The target was a YlxR family protein from a Clostridiaceae bacterium.

Target sequence: MCVACKTRKDKSELLRVVLMPDGRTEIDPSGKMPGRGAYVCKDDKCIAQALKANQLQRGLKTQVDADTMDRLKSIEITEEQR

Starting nanobody, numbered sequentially along the chain: QVQLQESGGGLVQAGGSLRLSCAASGTTLSSNRTGWYRQAPGKEREFVATIIPDGTIYYADSVKGRFTISRDNAKNTVYLQMNSLKPEDTAVYYCAVAVYERGPKYKLTLYWGQGTQVTVSS

This is the structural model for those sequences.
Amino acid sequence: MCVACKTRKDKSELLRVVLMPDGRTEIDPSGKMPGRGAYVCKDDKCIAQALKANQLQRGLKTQVDADTMDRLKSIEITEEQR
Amino acid sequence: QVQLQESGGGLVQAGGSLRLSCAASGTTLSSNRTGWYRQAPGKEREFVATIIPDGTIYYADSVKGRFTISRDNAKNTVYLQMNSLKPEDTAVYYCAVAVYERGPKYKLTLYWGQGTQVTVSS
């Protein structure tokens, strides 16, 4: 479920931010990395809303690293498979 | 263009060992989060291990203590040493790298190799 628009979507339409076991936050395009995840649509409006309203921080129950926040402000996600 | 080539898979008896290699071109593995995933027939691809640029390593609980990820920066290669193999480790193993590319927006691209088959017989 997207933390911003509260819509349930396929995992391929969602960006995952993960709280790793050691307390770091990472952007996880695989969706499979270990840790607590928060999800937001791969859409500029949802990402901007989530950043403005601290919705990722609430979903993760922790602060999001400044570097991760900066990347999210203008992120574009793609996946290349063979 | 980023290319990943896995090698080292094969058939091994339970309790045995294999070492997988993933050689990369078109990107520097030491600067990017690199990892191993696996997919058994009829199952979703699952996380196995990852190493991030500063050398910090994460493992799936199912492989902790048996598998070791490592990176050789000079060879631009990541390895997965698999010991005490079990039949449930049977899968196609994929190398993956998450690459940040600069531009007007940060572009994060997840690249996958073609996979290498690991078969563990009882």

All structures and binding changes described here were predicted by a computational model, not measured.

The first variant changed the nanobody's CDR3, with K to G at position 107 and Y to H at position 111. The predicted effect was strongly negative. K107 had rested against target T78, and Y111 against target E80. The variant could not be placed reliably on the target, so its contacts are unknown. Glycine removes a side chain and loosens the backbone, which may have unsettled the loop. The starting sequence remained the working design.

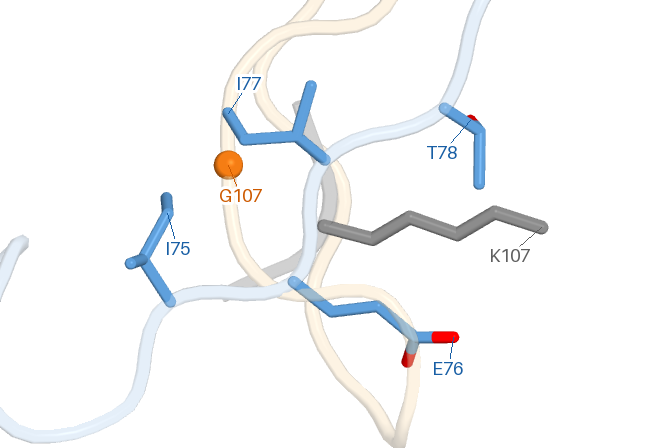
K to G at position 107, overlaid on the earlier design's pose near target I75 to T78, with the old side chain gray, the new one orange and target residues blue. In every panel, a dashed line is a polar contact in that particular model; some don't hold up in repeat predictions, and the text doesn't count them.

Next came A to T at position 98 and Y to W at position 106, both in CDR3. Together they gave a large predicted gain. A98 had only grazed target P29, whereas T98 packed against it. W106 kept the backbone hydrogen bonds to target S74 and E76 and added packing on R71 and I75, while the nanobody's Y100 reached target I27. Both larger side chains plausibly filled spare room, though their shares cannot be separated. This became the working design.

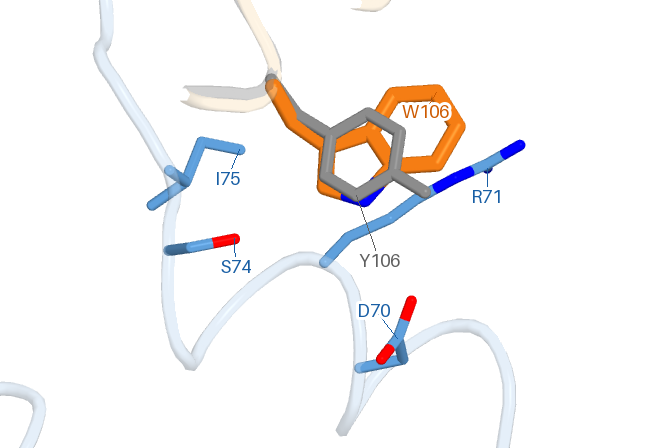
Y to W at position 106, with target D70, R71, S74 and I75.

Combining D to N at position 54, in CDR2, with T to Y at position 98 made predicted affinity much lower. D54 had formed a salt bridge with target R24, which neutral N54 hardly reached. Y98 stayed on target P29 and added hydrogen bonds to D28 and S30, but the nanobody's Y100 left target I27, and its L108 lost a backbone hydrogen bond to target T78. The missing charge, or crowding by the tyrosine, may have outweighed the new bonds. Both mutations were dropped.

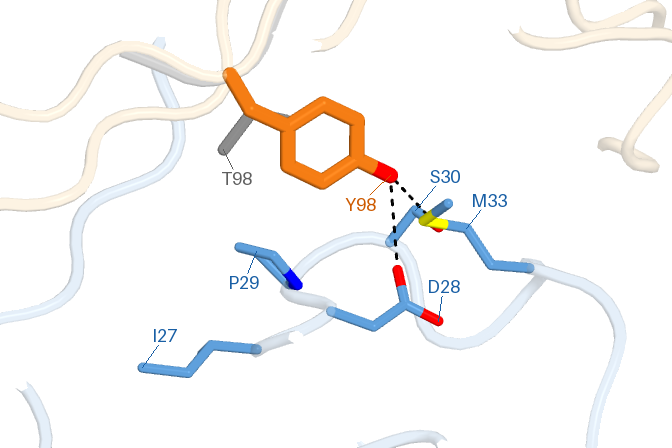
T to Y at position 98, with target I27 to S30 and M33.

A variant with R to E at position 33, in CDR1, and K to E at position 105, in CDR3, was strongly disfavored by the calculation. No dependable binding arrangement emerged. R33 had made a salt bridge with target E26, hydrogen-bonded to the backbone of I27 and packed on M33. K105 had paired with target D44. Each reversal probably replaced attraction with repulsion, and neither was kept.

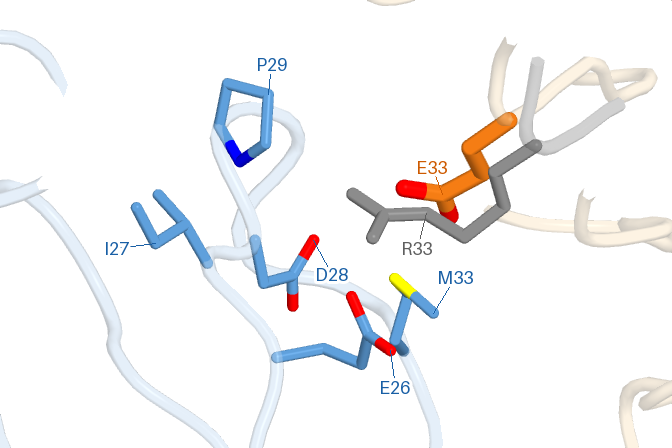
R to E at position 33, with target E26 to P29 and M33.

The following variant carried R to K at position 33, Y to G at position 100 and L to I at position 110. It produced a large predicted loss and was discarded, its position on the target uncertain. Lysine keeps the charge that suits target E26, but lacks arginine's broad hydrogen-bonding head. Glycine removed the ring lying on target I27 and R71, and isoleucine reshaped a side chain that had covered target P29 and S30. Any of these could have contributed.

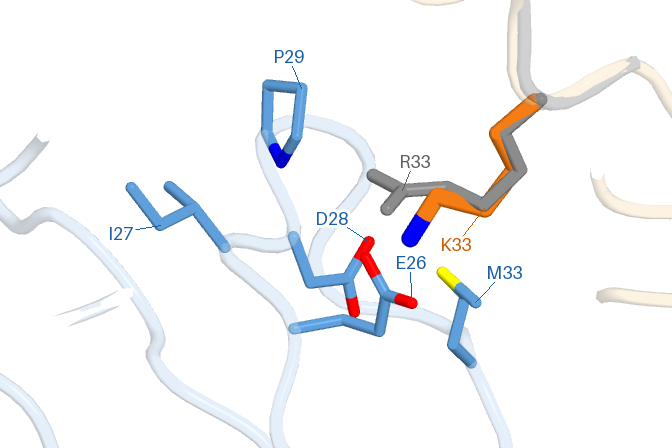
R to K at position 33, overlaid on the earlier design's pose near target E26 to P29 and M33.

With Y to R at position 100 and K to N at position 105, the predicted effect was again strongly negative. The model found no convincing complex. Arginine put a positive charge where a ring had packed on target I27 and the positive R71, while asparagine could not maintain a salt bridge to target D44. Both seem poor chemical matches, and the working design stood.

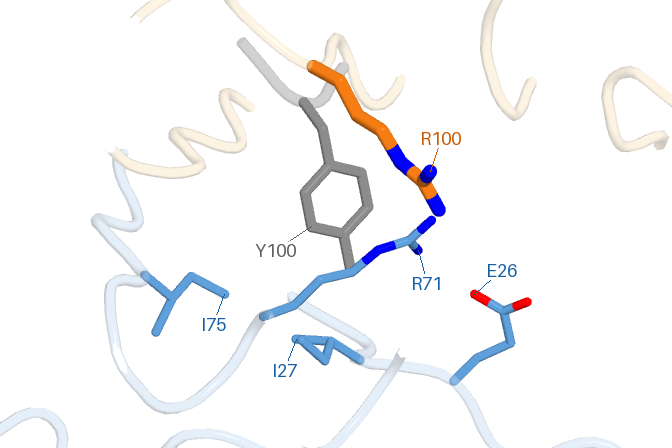
Y to R at position 100, with target E26, I27, R71 and I75.

Pairing R to D at position 33 with T to G at position 56 lowered predicted affinity sharply. Here too the binding geometry was unresolved. T56, in CDR2, had only brushed target D22 and R24, so the likelier cause was an acid replacing the partner of target E26, although glycine might also have loosened its loop. The pair was set aside.

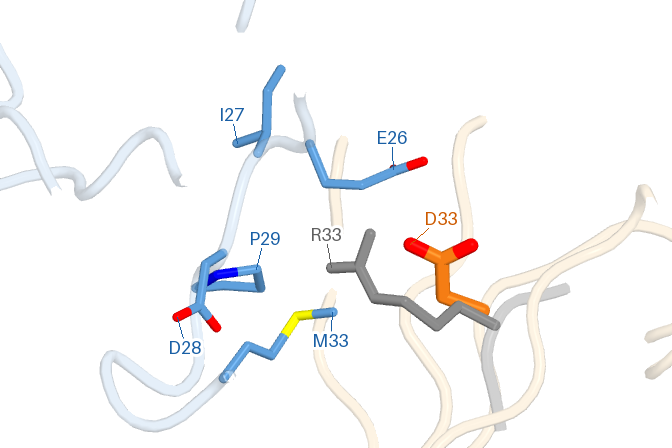
R to D at position 33, with target E26 to P29 and M33.

Another variant introduced I to R at position 52, in CDR2, and K to R at position 105. The calculation favored it. I52 had simply packed on target R24. R52 retained that contact and formed salt bridges with target D22 and E26, which apparently offset the like charge of R24. R105 preserved the bridge to target D44 and added a hydrogen bond to the backbone of I75. The nanobody's T56 also bonded to target R24, although its Y58 lost a hydrogen bond to target D22. Both arginines entered the working design.

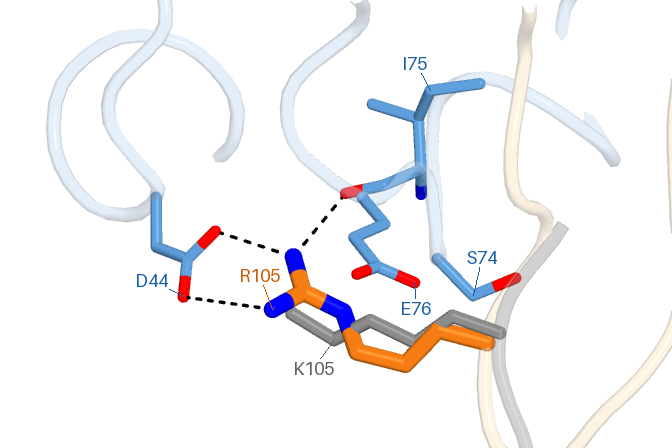
K to R at position 105, with target D44, S74, I75 and E76.

Changing Y to D at position 58, in CDR2, and Y to S at position 111 led to a predicted loss. Y58 had spread across target M20, P21, D22 and P34, but D58 reached only P21. A small acid probably suits this largely nonpolar patch poorly, especially beside D22. S111 exchanged packing on target Q81 for a hydrogen bond to E80, and the nanobody's R33 lost its bond to the target's I27 backbone. The variant was not retained.

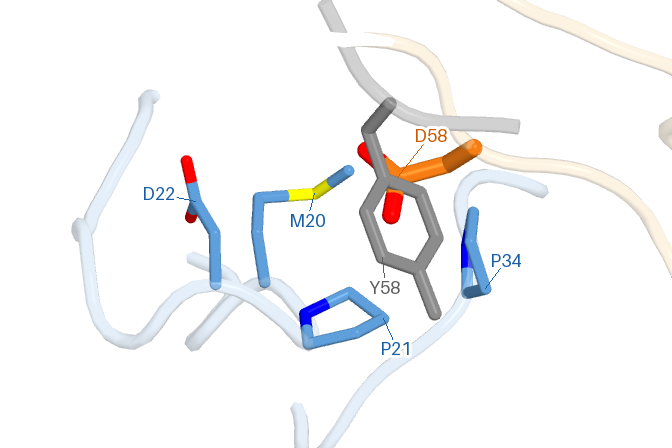
Y to D at position 58, with target M20, P21, D22 and P34.

Predicted affinity was higher for a CDR3 variant with V to I at position 99, Y to F at position 100 and T to S at position 109. Neither residue at position 99 touched the target consistently. F100 packed on target I27 and R71 as tyrosine had, suggesting that the hydroxyl was dispensable, and S109 gave up a contact with target Q81. Target I75 now met the nanobody's L108 instead of its W106. These contacts do not clearly explain the gain. All three mutations were carried forward.

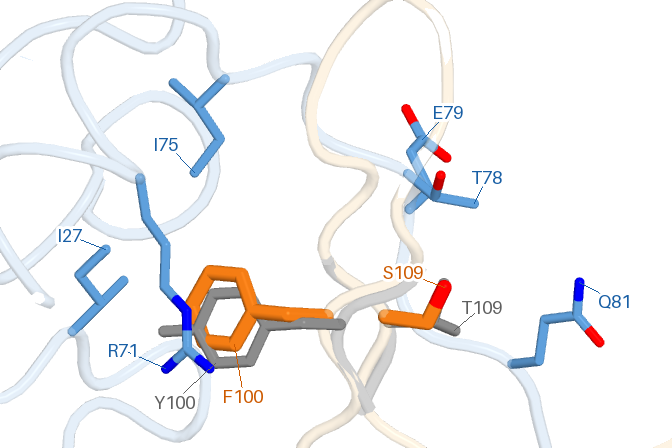
Y to F at position 100 and T to S at position 109, with target residues including I27, R71, I75 and Q81.

Reverting T to A at position 98, together with K to Y at position 107, had a strongly negative predicted effect. No trustworthy structure of the complex resulted. Alanine presumably weakened the packing on target P29. K107 had only skimmed target E76, but its charge may have complemented that acidic stretch, or it may have supported the loop's shape. The working design was unchanged.

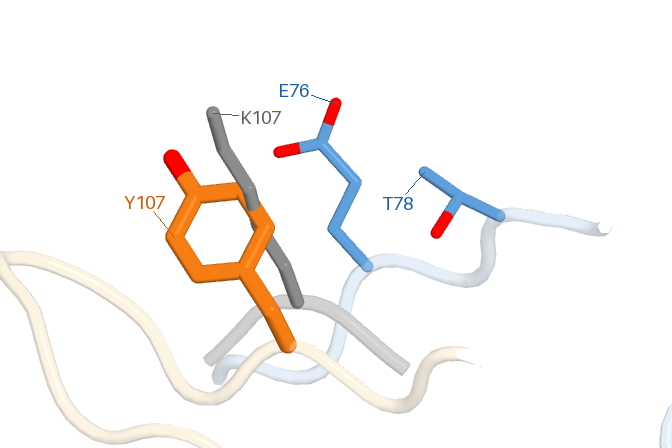
K to Y at position 107, with target E76 and T78.

The next variant combined F to L at position 100, L to I at position 110 and Y to F at position 111. The predicted loss was large. L100 still touched target R71 but no longer I27, and the nanobody's W106 lost a hydrogen bond to target D70. I110 kept the contacts with target P29 and S30, while F111 made only a glancing new contact with target R82. Leucine may be too small to span the site filled by the ring at position 100. None of these mutations was adopted.

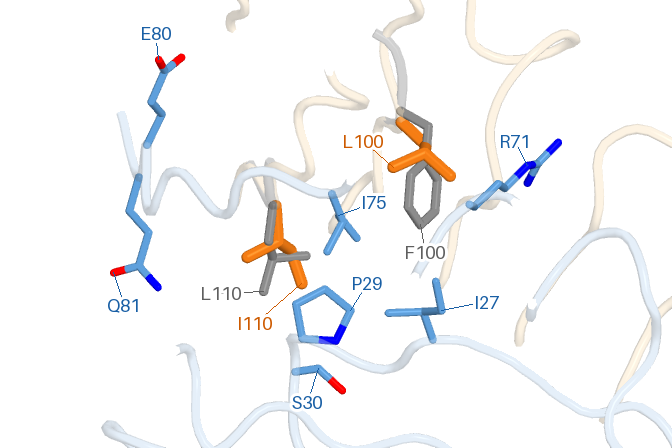
L to I at position 110 and F to L at position 100, with target residues including I27, P29, S30 and R71.

Y to W at position 58 and Y to I at position 111 left predicted affinity essentially unchanged. W58 covered target M20, P21 and D22, though not P34, and position 111 had no stable target contact before or after. Another large ring thus seemed acceptable at position 58, but without an advantage the working design stayed as it was.

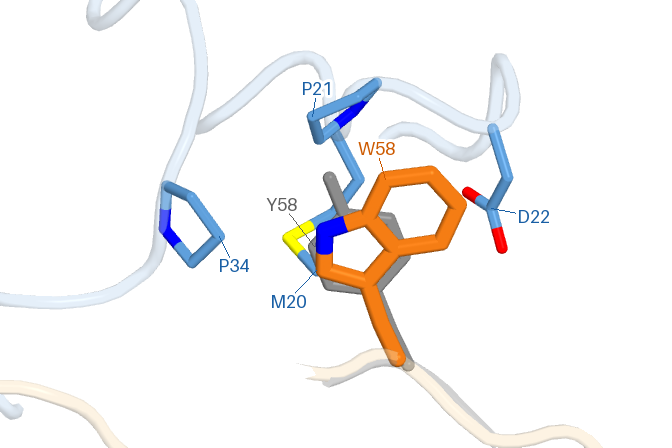
Y to W at position 58, with target M20, P21, D22 and P34.

The calculation strongly disfavored T to L at position 56 combined with Y to H at position 58. T56 had packed on target R24 and hydrogen-bonded to it, whereas L56, lacking a hydroxyl, lay against target D22 instead. H58 touched the same target residues as tryptophan had, so the absent P34 contact alone seems an unlikely explanation. The lost bond to R24, or histidine's smaller and more polar ring, may have mattered more. Both were rejected.

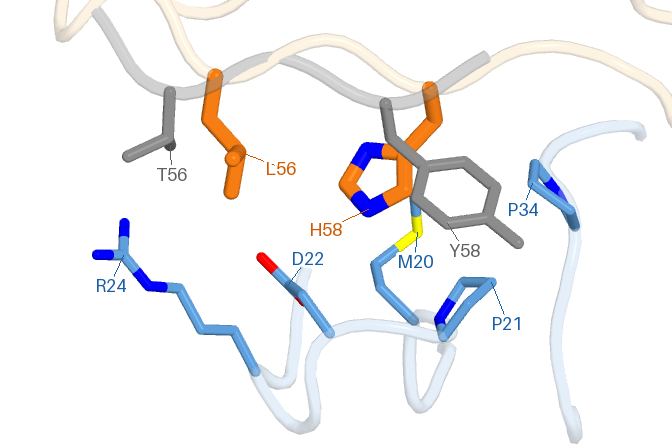
Y to H at position 58 and T to L at position 56, with target M20, P21, D22, R24 and P34.

A large predicted loss followed from R to Y at position 33, D to S at position 54 and F to L at position 100. Y33 packed on target E26 and M33, but without the salt bridge or the hydrogen bond to the I27 backbone. S54 lost hold of target R24, and L100 again missed target I27. The nanobody's Y37, T56 and W106 also lost hydrogen bonds. Packing apparently could not replace the polar network, and the variant was abandoned.

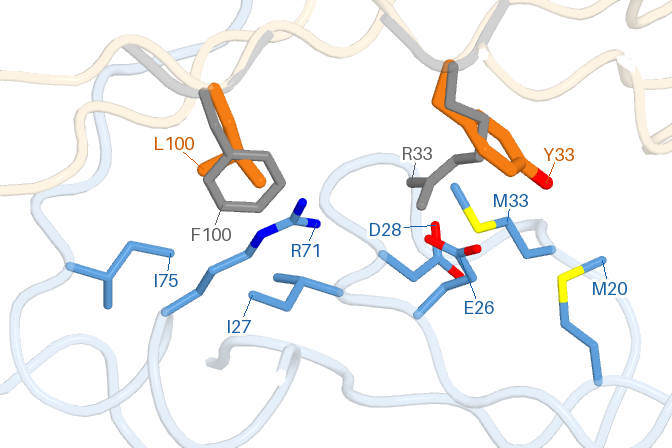
R to Y at position 33 and F to L at position 100, with target residues including E26, I27, M33 and R71.

For L to F at position 108 with S to L at position 109, predicted affinity was far lower. F108 kept leucine's contacts with target P29 and I75 and added L15 and I77. L109 packed on target T78 and E80, where serine had made no lasting contact. The added contacts do not account for the loss, although the extra bulk might have strained CDR3. Neither mutation was kept.

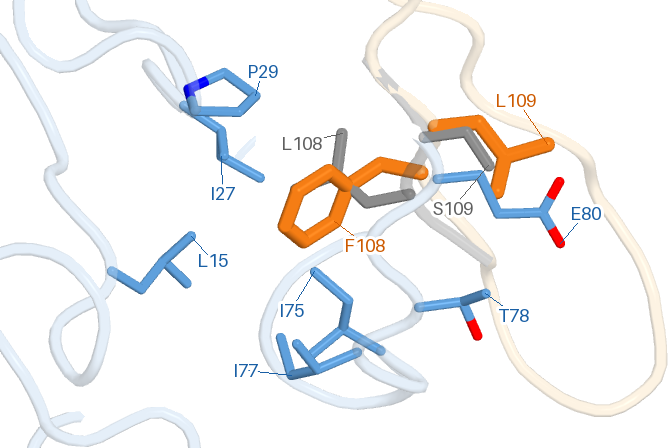
L to F at position 108 and S to L at position 109, with target residues including L15, P29, I75, I77, T78 and E80.

The best design overall therefore carried R52, T98, I99, F100, R105, W106 and S109. Its predicted affinity was much higher than that of the starting nanobody, and its interface was modelled with confidence.

Final sequence: QVQLQESGGGLVQAGGSLRLSCAASGTTLSSNRTGWYRQAPGKEREFVATIRPDGTIYYADSVKGRFTISRDNAKNTVYLQMNSLKPEDTAVYYCAVTIFERGPRWKLSLYWGQGTQVTVSS

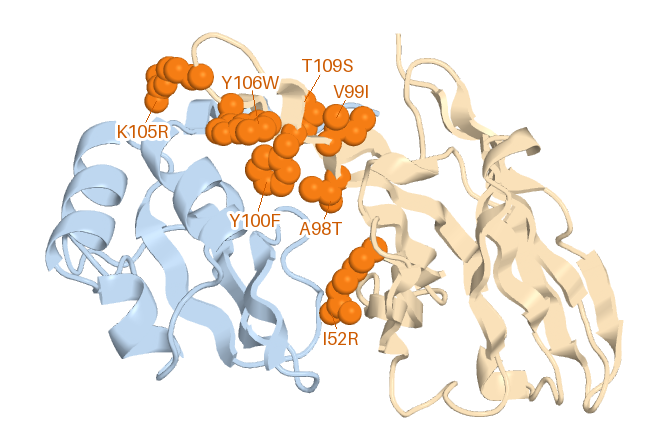
The whole final complex, with the target pale blue, the nanobody pale orange and side chains that differ from the start as orange spheres.

Because mutations came in groups, the preferences at single positions remain inferences. The predictions favored matched charges: nanobody R33 against target E26, R52 between target D22 and E26, R105 against target D44, and D54, supported by the hydroxyl of T56, against target R24. They also favored large rings, with Y or W at position 58 over the target's M20 to D22, F100 on target I27 and R71, and W106 beside target R71, its backbone bonded to S74 and E76. Around target P29, the moderately sized T98, L108 and L110 were preferred. The nanobody's unmutated framework residues Y37, E44, F47 and W112 completed the interface along target S30 and K32 to P34, while position 111 appeared more tolerant.

The predictions argued against replacing R33 or K107, removing or reversing the paired charges, and giving up the large rings at positions 58 and 100. They also disfavored extra bulk at position 98 or at positions 108 and 109, even when it added contacts.